The target is 5-formyltetrahydrofolate cyclo-ligase from Streptococcus.

Target sequence: MEKSRIRKSMLARLKGLSVEEREAWSEWACQAICGLLAYQEAGTIATFLSMPHELDTSYLIAQAKQDGKQVVVPKTYGKGRMVFVPYDANDLELSSFGVWEPRSDEVVEPSEIDIIHVPGLAWNEAGYRIGYGGGFYDRYLLDYQGMTVSTICDFQRYEFSEEEFDQAVRELVCYETID

Starting minibinder sequence: QEPTTIITPKGAGRDSEAGFEANLQVMVSHAVRQIREMSSEELEAQARRLRALLEAAERSGSDGRSRRRRRRLLAAQLYYLEQLLEERRRERRQ

The two are predicted to dock like this:
Amino acid sequence: MEKSRIRKSMLARLKGLSVEEREAWSEWACQAICGLLAYQEAGTIATFLSMPHELDTSYLIAQAKQDGKQVVVPKTYGKGRMVFVPYDANDLELSSFGVWEPRSDEVVEPSEIDIIHVPGLAWNEAGYRIGYGGGFYDRYLLDYQGMTVSTICDFQRYEFSEEEFDQAVRELVCYETID
Amino acid sequence: QEPTTIITPKGAGRDSEAGFEANLQVMVSHAVRQIREMSSEELEAQARRLRALLEAAERSGSDGRSRRRRRRLLAAQLYYLEQLLEERRRERRQ
Repeated sequence: MEKSRIRKSMLARLKGLSVEEREAWSEWACQAICGLLAYQEAGTIATFLSMPHELDTSYLIAQAKQDGKQVVVPKTYGKGRMVFVPYDANDLELSSFGVWEPRSDEVVEPSEIDIIHVPGLAWNEAGYRIGYGGGFYDRYLLDYQGMTVSTICDFQRYEFSEEEFDQAVRELVCYETID
Repeated sequence: QEPTTIITPKGAGRDSEAGFEANLQVMVSHAVRQIREMSSEELEAQARRLRALLEAAERSGSDGRSRRRRRRLLAAQLYYLEQLLEERRRERRQ
């Protein structure tokens, strides 16, 4: 399948990034997000807890806390359901996807989240994503009216057709890789 | 509003000063486009936020290049925001 091939290709490319390039991308992404007016206005910011091949969001989490923002992170349930829960480094458990998530069930409502930092594997020019296949963000974003941003490597920009109920991100910040 | 905004900083790698300057220019231009859509009241509120962020950044411990670059970005955004407010004040007087 076309999307399965794209996912495999992007995952391999991400895993091939050097430690130095991933750290450079991660620090740059934090700086770029902090430069967005939507971030500066935000009281509550959603981001994700990184898998090893992903952008390291610990830089953004640390900066957001230093800036006095509330940070919320994903917790997943069955049937593609996801919510955001306040981040607490001492209250994390490993999910079946191999991603850390909060043990707490204290949900922060979509209307209380001012900006969501959205992960994925590939994005097209219209801002639609190919994620890991569970549909969590597309489902969540159907009811979300706030700002959405992704911070990606340039090779993750890819040509593909979105599907009817997919949700585009509003801001796409592209890092030019050296590799 | 509906189209996705794509921000592609330019430059050969982020470690060079030229690369940072190009990235700064791209990010500032993006912010300037957004602040032109704001009311004067919204601009005043944003100026207060940027000043608070700059003050907080100055109080945190030393973090060499990354911290200086963040301060430069925020300061550049604040500069253009204050220029727009001053232009609007002059226009109202005329």

Every structure and outcome described here is a computed prediction, and none has been measured.

## Step 1

Problem: If the binder carries Arg49→Phe, does its predicted binding get stronger?

Solution: No, it is predicted to weaken greatly. Arg49, on the binder's second helix, rests against target Glu41, whereas the variant has no reliable bound pose. A nonpolar ring probably makes a poor neighbour for this acidic spot. The starting design remains the incumbent, the best so far and the basis for the next step.

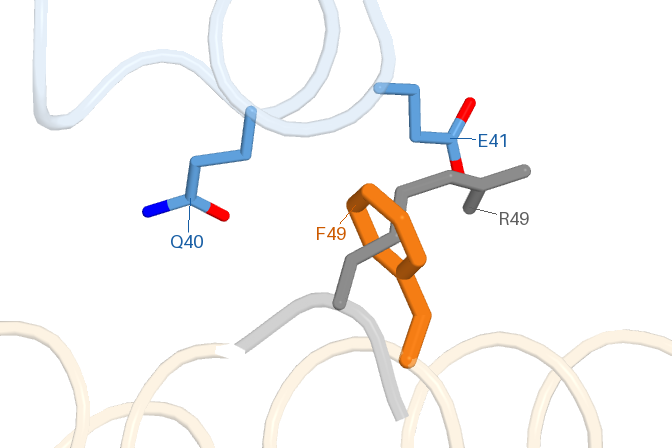
Binder Arg49→Phe, with the old side chain in gray, the new one in orange, and target Gln40 and Glu41 in blue. Here and below, any dashes link polar atoms that lie close in one sampled model; the text goes by what most predictions agree on, which may be fewer bonds.

## Step 2

Problem: Is the interaction likely to be reinforced by Ile6→Arg/Phe20→Leu in the binder?

Solution: No, it is predicted to be severely undermined. Ile6, on the binder's strand, lies against target Leu172, and Phe20, on its first helix, grazes target Gln31. The variant cannot be placed with confidence, and either substitution could be responsible.

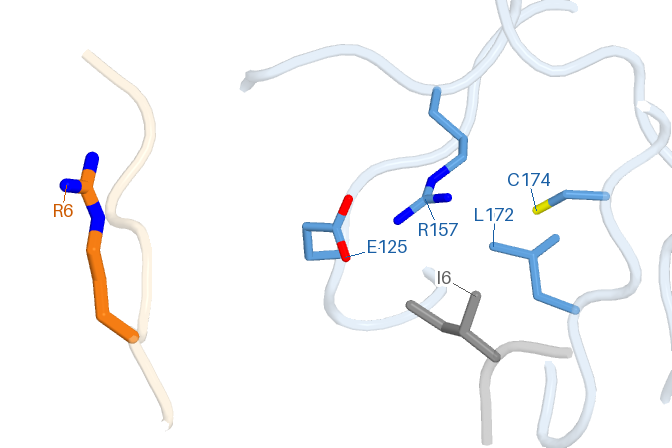
Binder Ile6→Arg, overlaid on the earlier pose, with target Glu125, Arg157, Leu172 and Cys174.

## Step 3

Problem: Is predicted binding better after Asn23→Asp/Arg70→Met in the binder, or not?

Solution: It is predicted to be far worse. In the incumbent, Asn23 brushes target Trp28, while Arg70, on the third helix, contacts target Gln63 and forms a salt bridge with target Asp67. The variant has no dependable pose. Methionine cannot make that bridge, a plausible cause, but the new charge at position 23 may also matter.

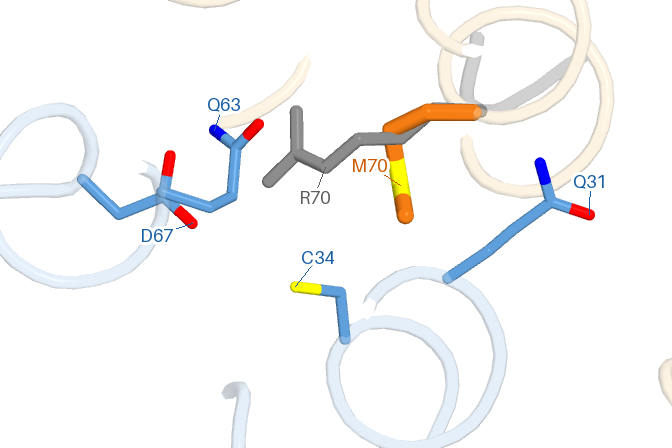
Binder Arg70→Met, overlaid on the earlier pose, with target Gln31, Cys34, Gln63 and Asp67.

## Step 4

Problem: If the binder carries Ile7→Leu/Gln77→Thr, is it expected to bind more strongly?

Solution: No, predicted binding weakens sharply. Binder Ile7 pairs its backbone with target Leu172 and Cys174 and leans on target Val173, whereas leucine merely rests against Cys174. Binder Gln77, on the third helix, hydrogen-bonds to the target's Gly35 backbone and Gln40, whereas the shorter threonine only skims target Leu37 and Gln40. Binder Ile35 and Met38 also lose Leu37. Both sites give up hydrogen bonds, so neither can be singled out.

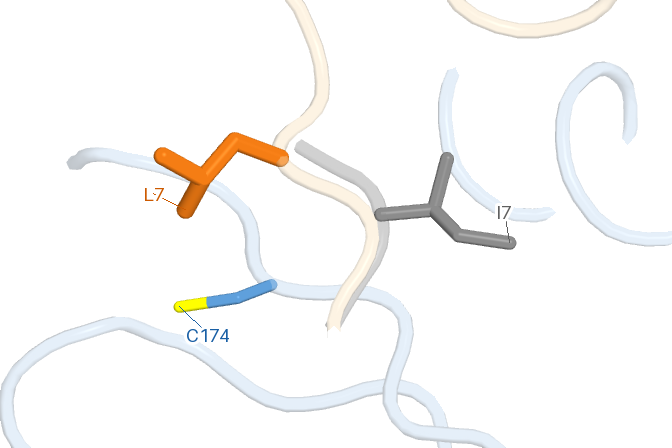
Binder Ile7→Leu beside target Cys174, with the old binder overlaid on the new pose.

## Step 5

Problem: Is Arg49→His in the binder likely to reinforce the interaction?

Solution: No, the prediction leaves it about as is. Histidine keeps the contact with target Glu41 and adds target Gln40. Binder Ala31 and Gln46 now meet target Leu37, and binder Gln34 hydrogen-bonds to target Glu171, without clear benefit. Compared with phenylalanine, this suggests that the position tolerates a ring if it is polar. The incumbent keeps Arg49.

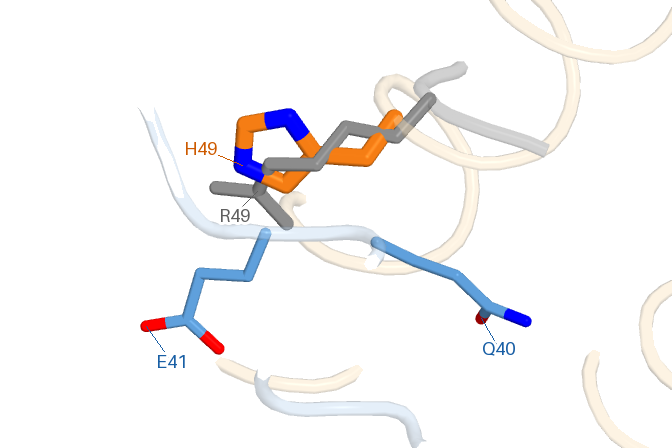
Binder Arg49→His with target Gln40 and Glu41.

## Step 6

Problem: After Ile6→Trp/Arg69→Asn in the binder, is modelled binding better, or not?

Solution: Modelled binding is essentially unchanged. Where isoleucine meets target Leu172, tryptophan also covers target Glu125, Ile152, Arg157 and Cys174 and hydrogen-bonds to the Glu125 backbone. Binder position 69, on the third helix, grazes target Gln31 either way. The contacts do not explain why the larger footprint brings no gain, and neither substitution is kept.

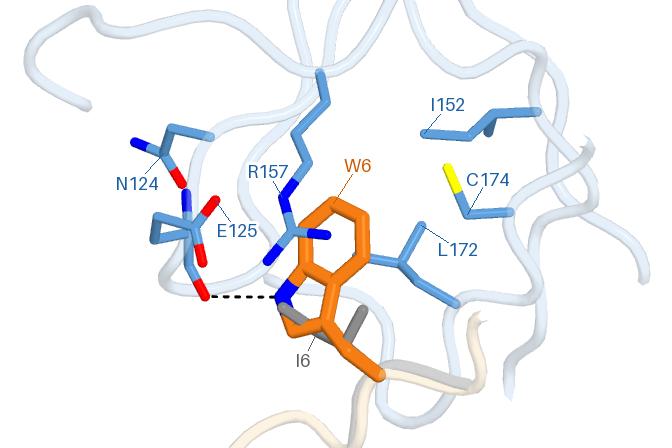
Binder Ile6→Trp with target Glu125, Ile152, Arg157, Leu172 and Cys174.

## Step 7

Problem: If the binder carries Asn23→Ala, does its computed binding get stronger?

Solution: Yes, it is predicted to strengthen. Asn23, on the binder's first helix, hardly reaches target Trp28, but alanine settles against the ring. Binder Met27 also gains contact with Trp28, and binder Ala31 with target Leu37. A small nonpolar side chain probably lets the helix fit the aromatic surface more closely than an amide does. This variant becomes the incumbent.

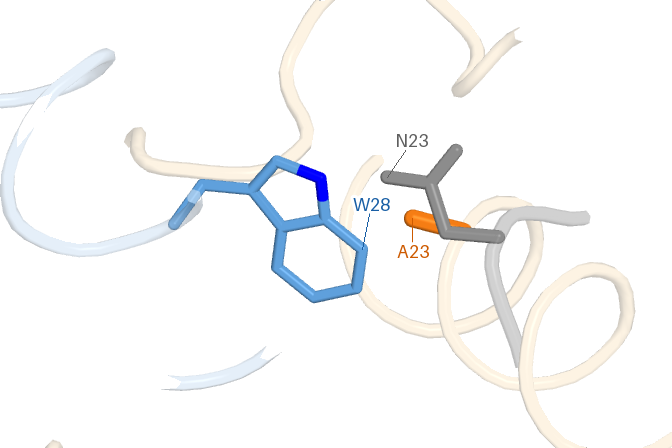
Binder Asn23→Ala with target Trp28.

## Step 8

Problem: Is the interaction likely to be reinforced by Ala56→Arg/Ser66→Pro in the binder?

Solution: Yes, it is predicted to be reinforced. On the binder's second helix, Ala56 only brushes target Gln66, while arginine hydrogen-bonds to that residue's backbone and lies against target Asp67. On the third helix, position 66 goes from a glancing contact with target Gln31 to a hydrogen bond through the binder's backbone. Arginine's reach and charge may suit this acidic site, and proline may steady the start of its helix, but their effects cannot be separated. Both join Ala23 in the incumbent.

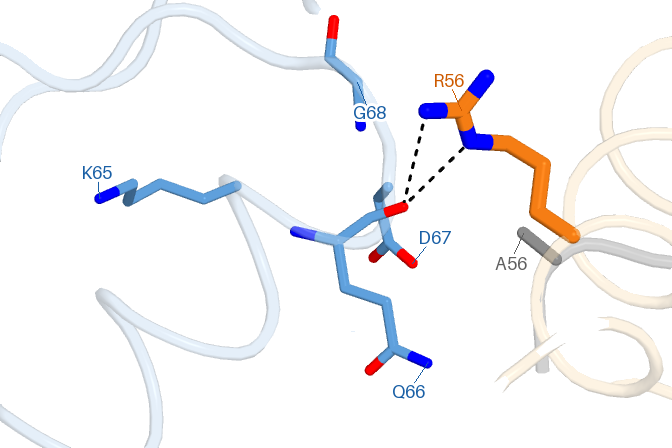
Binder Ala56→Arg with target Lys65, Gln66, Asp67 and Gly68.

## Step 9

Problem: Is predicted binding better after Thr4→Pro in the binder, or not?

Solution: It is predicted to be much worse. The incumbent's strand is offset from its starting register, with Thr4 rather than Thr5 pairing with the backbone of target Arg170 and Leu172. Proline still touches both and takes over binder Pro3's contacts with target Ala126 and Gly127, but the pairing reverts to Thr5. Proline lacks a backbone NH, which probably rules out the incumbent's register.

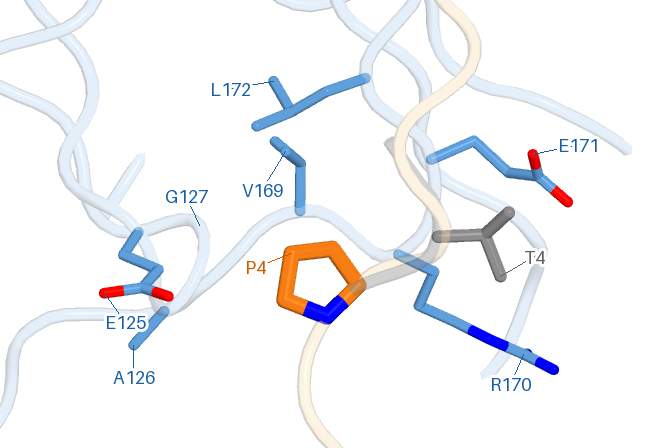
Binder Thr4→Pro with target Ala126, Gly127, Arg170 and Leu172.

## Step 10

Problem: If the binder carries Gln46→Ala/Arg69→Phe, is it expected to bind more strongly?

Solution: No, it is expected to bind more weakly. Gln46, on the binder's second helix, hydrogen-bonds to target Gln40, whereas alanine only skims target Glu41. Binder position 69 stays in faint contact with target Gln31. The pose shifts, and binder Thr4 replaces Pro3 beside target Ala126 and Gly127. The lost hydrogen bond is a plausible cause, though not an isolated one.

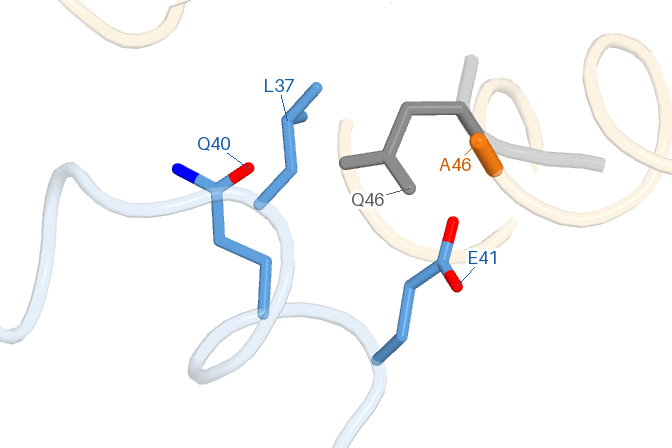
Binder Gln46→Ala with target Leu37, Gln40 and Glu41.

## Step 11

Problem: Is Gly11→Phe in the binder likely to reinforce the interaction?

Solution: No, the prediction has it badly undermined. Gly11, in the loop after the binder's strand, grazes target Ile178. Phenylalanine lies against target Trp28 and Tyr175, and its backbone hydrogen-bonds to the latter. However, binder Ala12 loses Trp28, and binder Arg14 loses target Ala24 and its salt bridge with target Glu21. Fitting the ring appears to displace the rest of the loop.

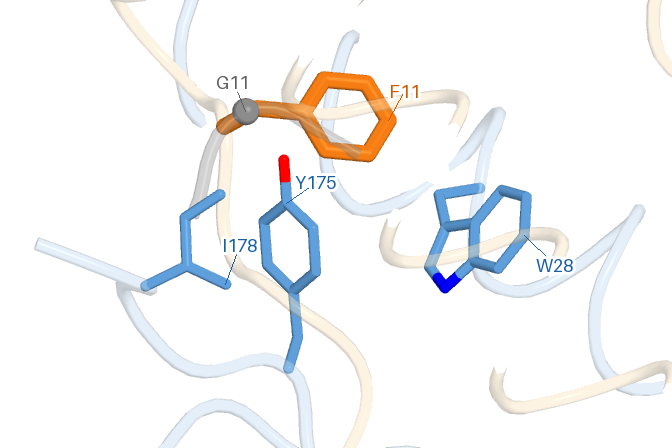
Binder Gly11→Phe with target Trp28, Tyr175 and Ile178.

## Step 12

Problem: After Leu43→Ala/Gln46→Ala in the binder, is modelled binding better, or not?

Solution: Modelled binding is far worse. Binder position 46 trades its hydrogen bond to target Gln40 for simple contact with target Glu41, and the pose shifts, with binder Thr4 again displacing Pro3. Position 43, on the same helix, has no lasting target contact in either form, so any cost there may come through the binder's own packing.

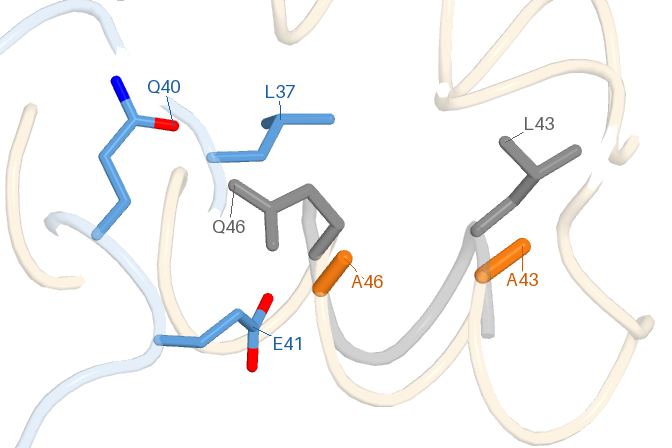
Binder Leu43→Ala/Gln46→Ala with target Leu37, Gln40 and Glu41.

## Step 13

Problem: If the binder carries Pro9→Gly/Gln46→Ala, does its predicted binding get stronger?

Solution: No, it is predicted to weaken greatly. Pro9, in the binder's loop, brushes target Glu176, while glycine forms backbone hydrogen bonds with target Cys174 and Glu176. Yet binder position 46 again loses target Gln40, and the pose shifts. That shift recurs with different partner substitutions, which implicates Gln46→Ala without proving its role.

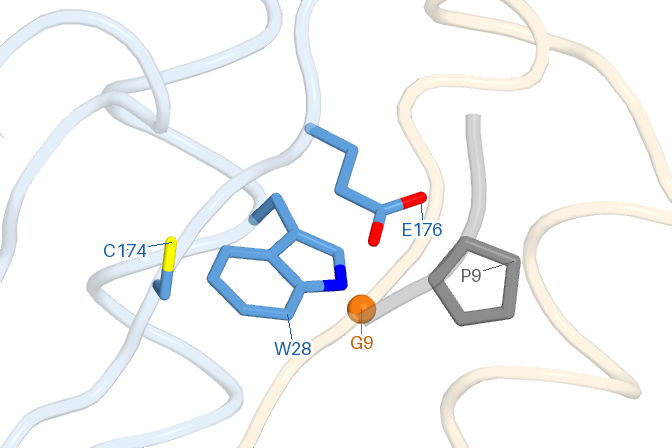
Binder Pro9→Gly with target Trp28, Cys174 and Glu176.

## Step 14

Problem: Is the interaction likely to be reinforced by Pro9→Gly/Ala45→Arg in the binder?

Solution: No, it is predicted to be deeply undermined. Binder Pro9 scarcely meets target Glu176, and Ala45, on the binder's second helix, has no persistent target contact, yet the variant finds no reliable pose. Contacts do not explain this. Glycine may loosen the loop, though the arginine could also contribute.

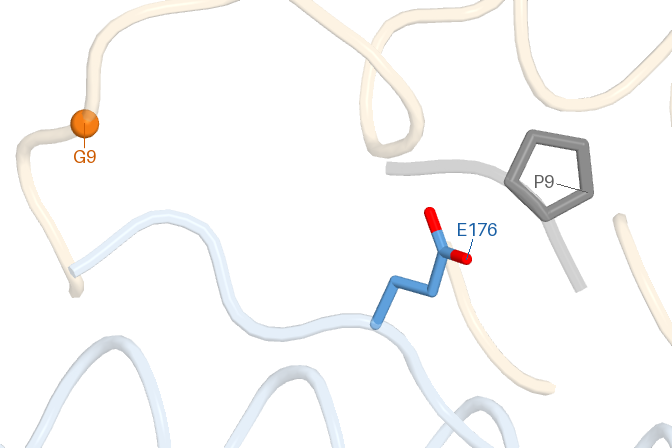
Binder Pro9→Gly, overlaid on the earlier pose, with target Glu176.

## Step 15

Problem: Is computed binding better after Leu84→Gly in the binder, or not?

Solution: Computed binding is much worse. Leu84, on the binder's third helix, makes no sustained contact with the target, but the variant cannot be placed reliably. Glycine removes hydrophobic bulk and favors helices poorly, so the damage is probably to the binder's fold.

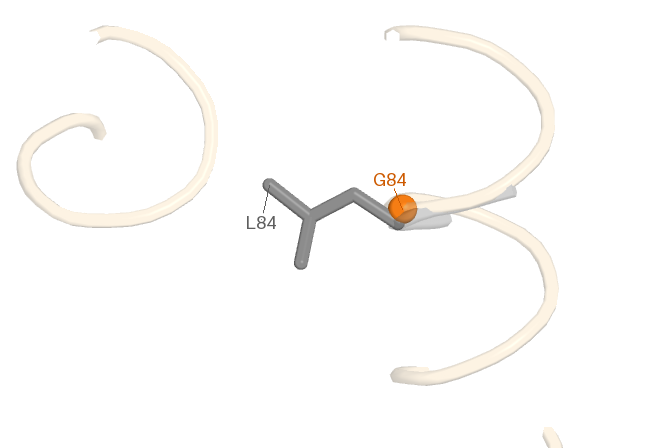
Binder Leu84→Gly, overlaid on the earlier pose, with no target residue near enough to draw.

## Step 16

Problem: If the binder carries Gly13→Arg, is it expected to bind more strongly?

Solution: No, predicted binding falls steeply. Gly13, in the binder's loop, lightly touches target Ala24, Trp28 and Tyr175, while arginine finds no steady partner. Binder Ile7 loses target Cys174, and binder Thr8 loses its hydrogen bonds to Trp28 and the Cys174 backbone. The loop may need glycine's small size or flexibility to keep the adjoining strand seated.

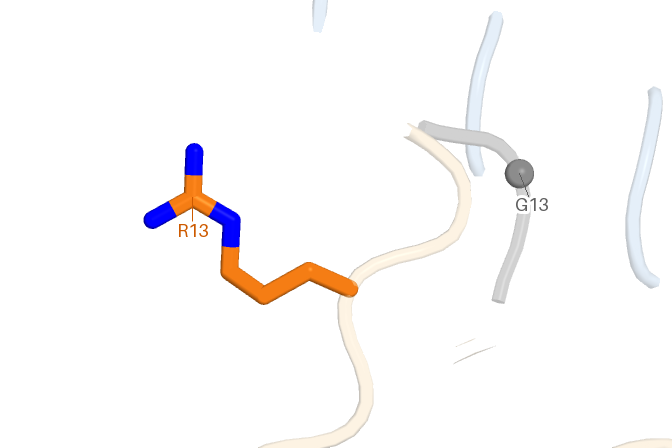
Binder Gly13→Arg, with the old binder overlaid on the new pose and no target residue near enough to draw.

## What the predictions favor

The best design comes from step 8 and carries Asn23→Ala/Ala56→Arg/Ser66→Pro. It has a confidently modelled interface and is predicted to bind far better than the start.

Final sequence: QEPTTIITPKGAGRDSEAGFEAALQVMVSHAVRQIREMSSEELEAQARRLRALLERAERSGSDGRPRRRRRRLLAAQLYYLEQLLEERRRERRQ

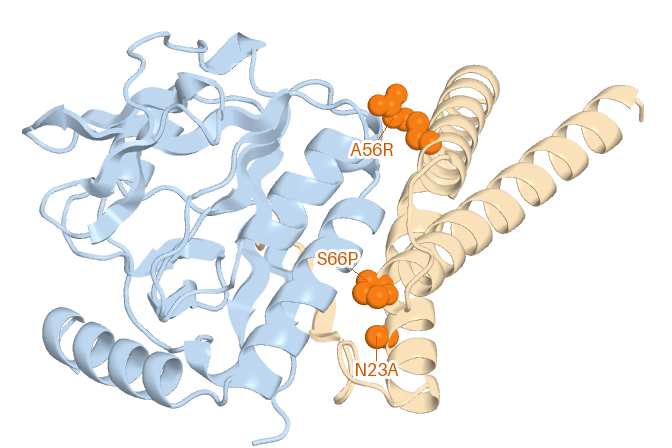
The final complex, with the target in pale blue, the binder in pale orange and the side chains that differ from the start as orange spheres.

The predictions favor a binder strand whose Thr4, Ile6 and Thr8 pair with the target backbone along Arg170, Leu172 and Cys174. Around target Trp28 they favor nonpolar binder residues, with a small alanine at 23 alongside Ala12, Phe20 and Met27. Binder Gln34 and Ile35 cover target Leu37.

The target's polar patches appear to want polar side chains with reach: binder Gln46 and Gln77 for target Gln40, arginine or histidine at binder position 49 for target Glu41, binder Arg56 and Arg70 around target Asp67, and binder Arg14 for target Glu21. Binder Pro66 offers its backbone to target Gln31. Several of these preferences rest only on paired substitutions or modelled contacts.

In the binder, the predictions disfavor proline at 4, phenylalanine at 49, bulky replacements for Gly11 or Gly13, and glycine at 84. Less certainly, they disfavor shortening Gln46 or Gln77 and replacing Pro9 or Arg70. Added contacts alone do not ensure better predicted binding, least of all when they displace the strand or its loop.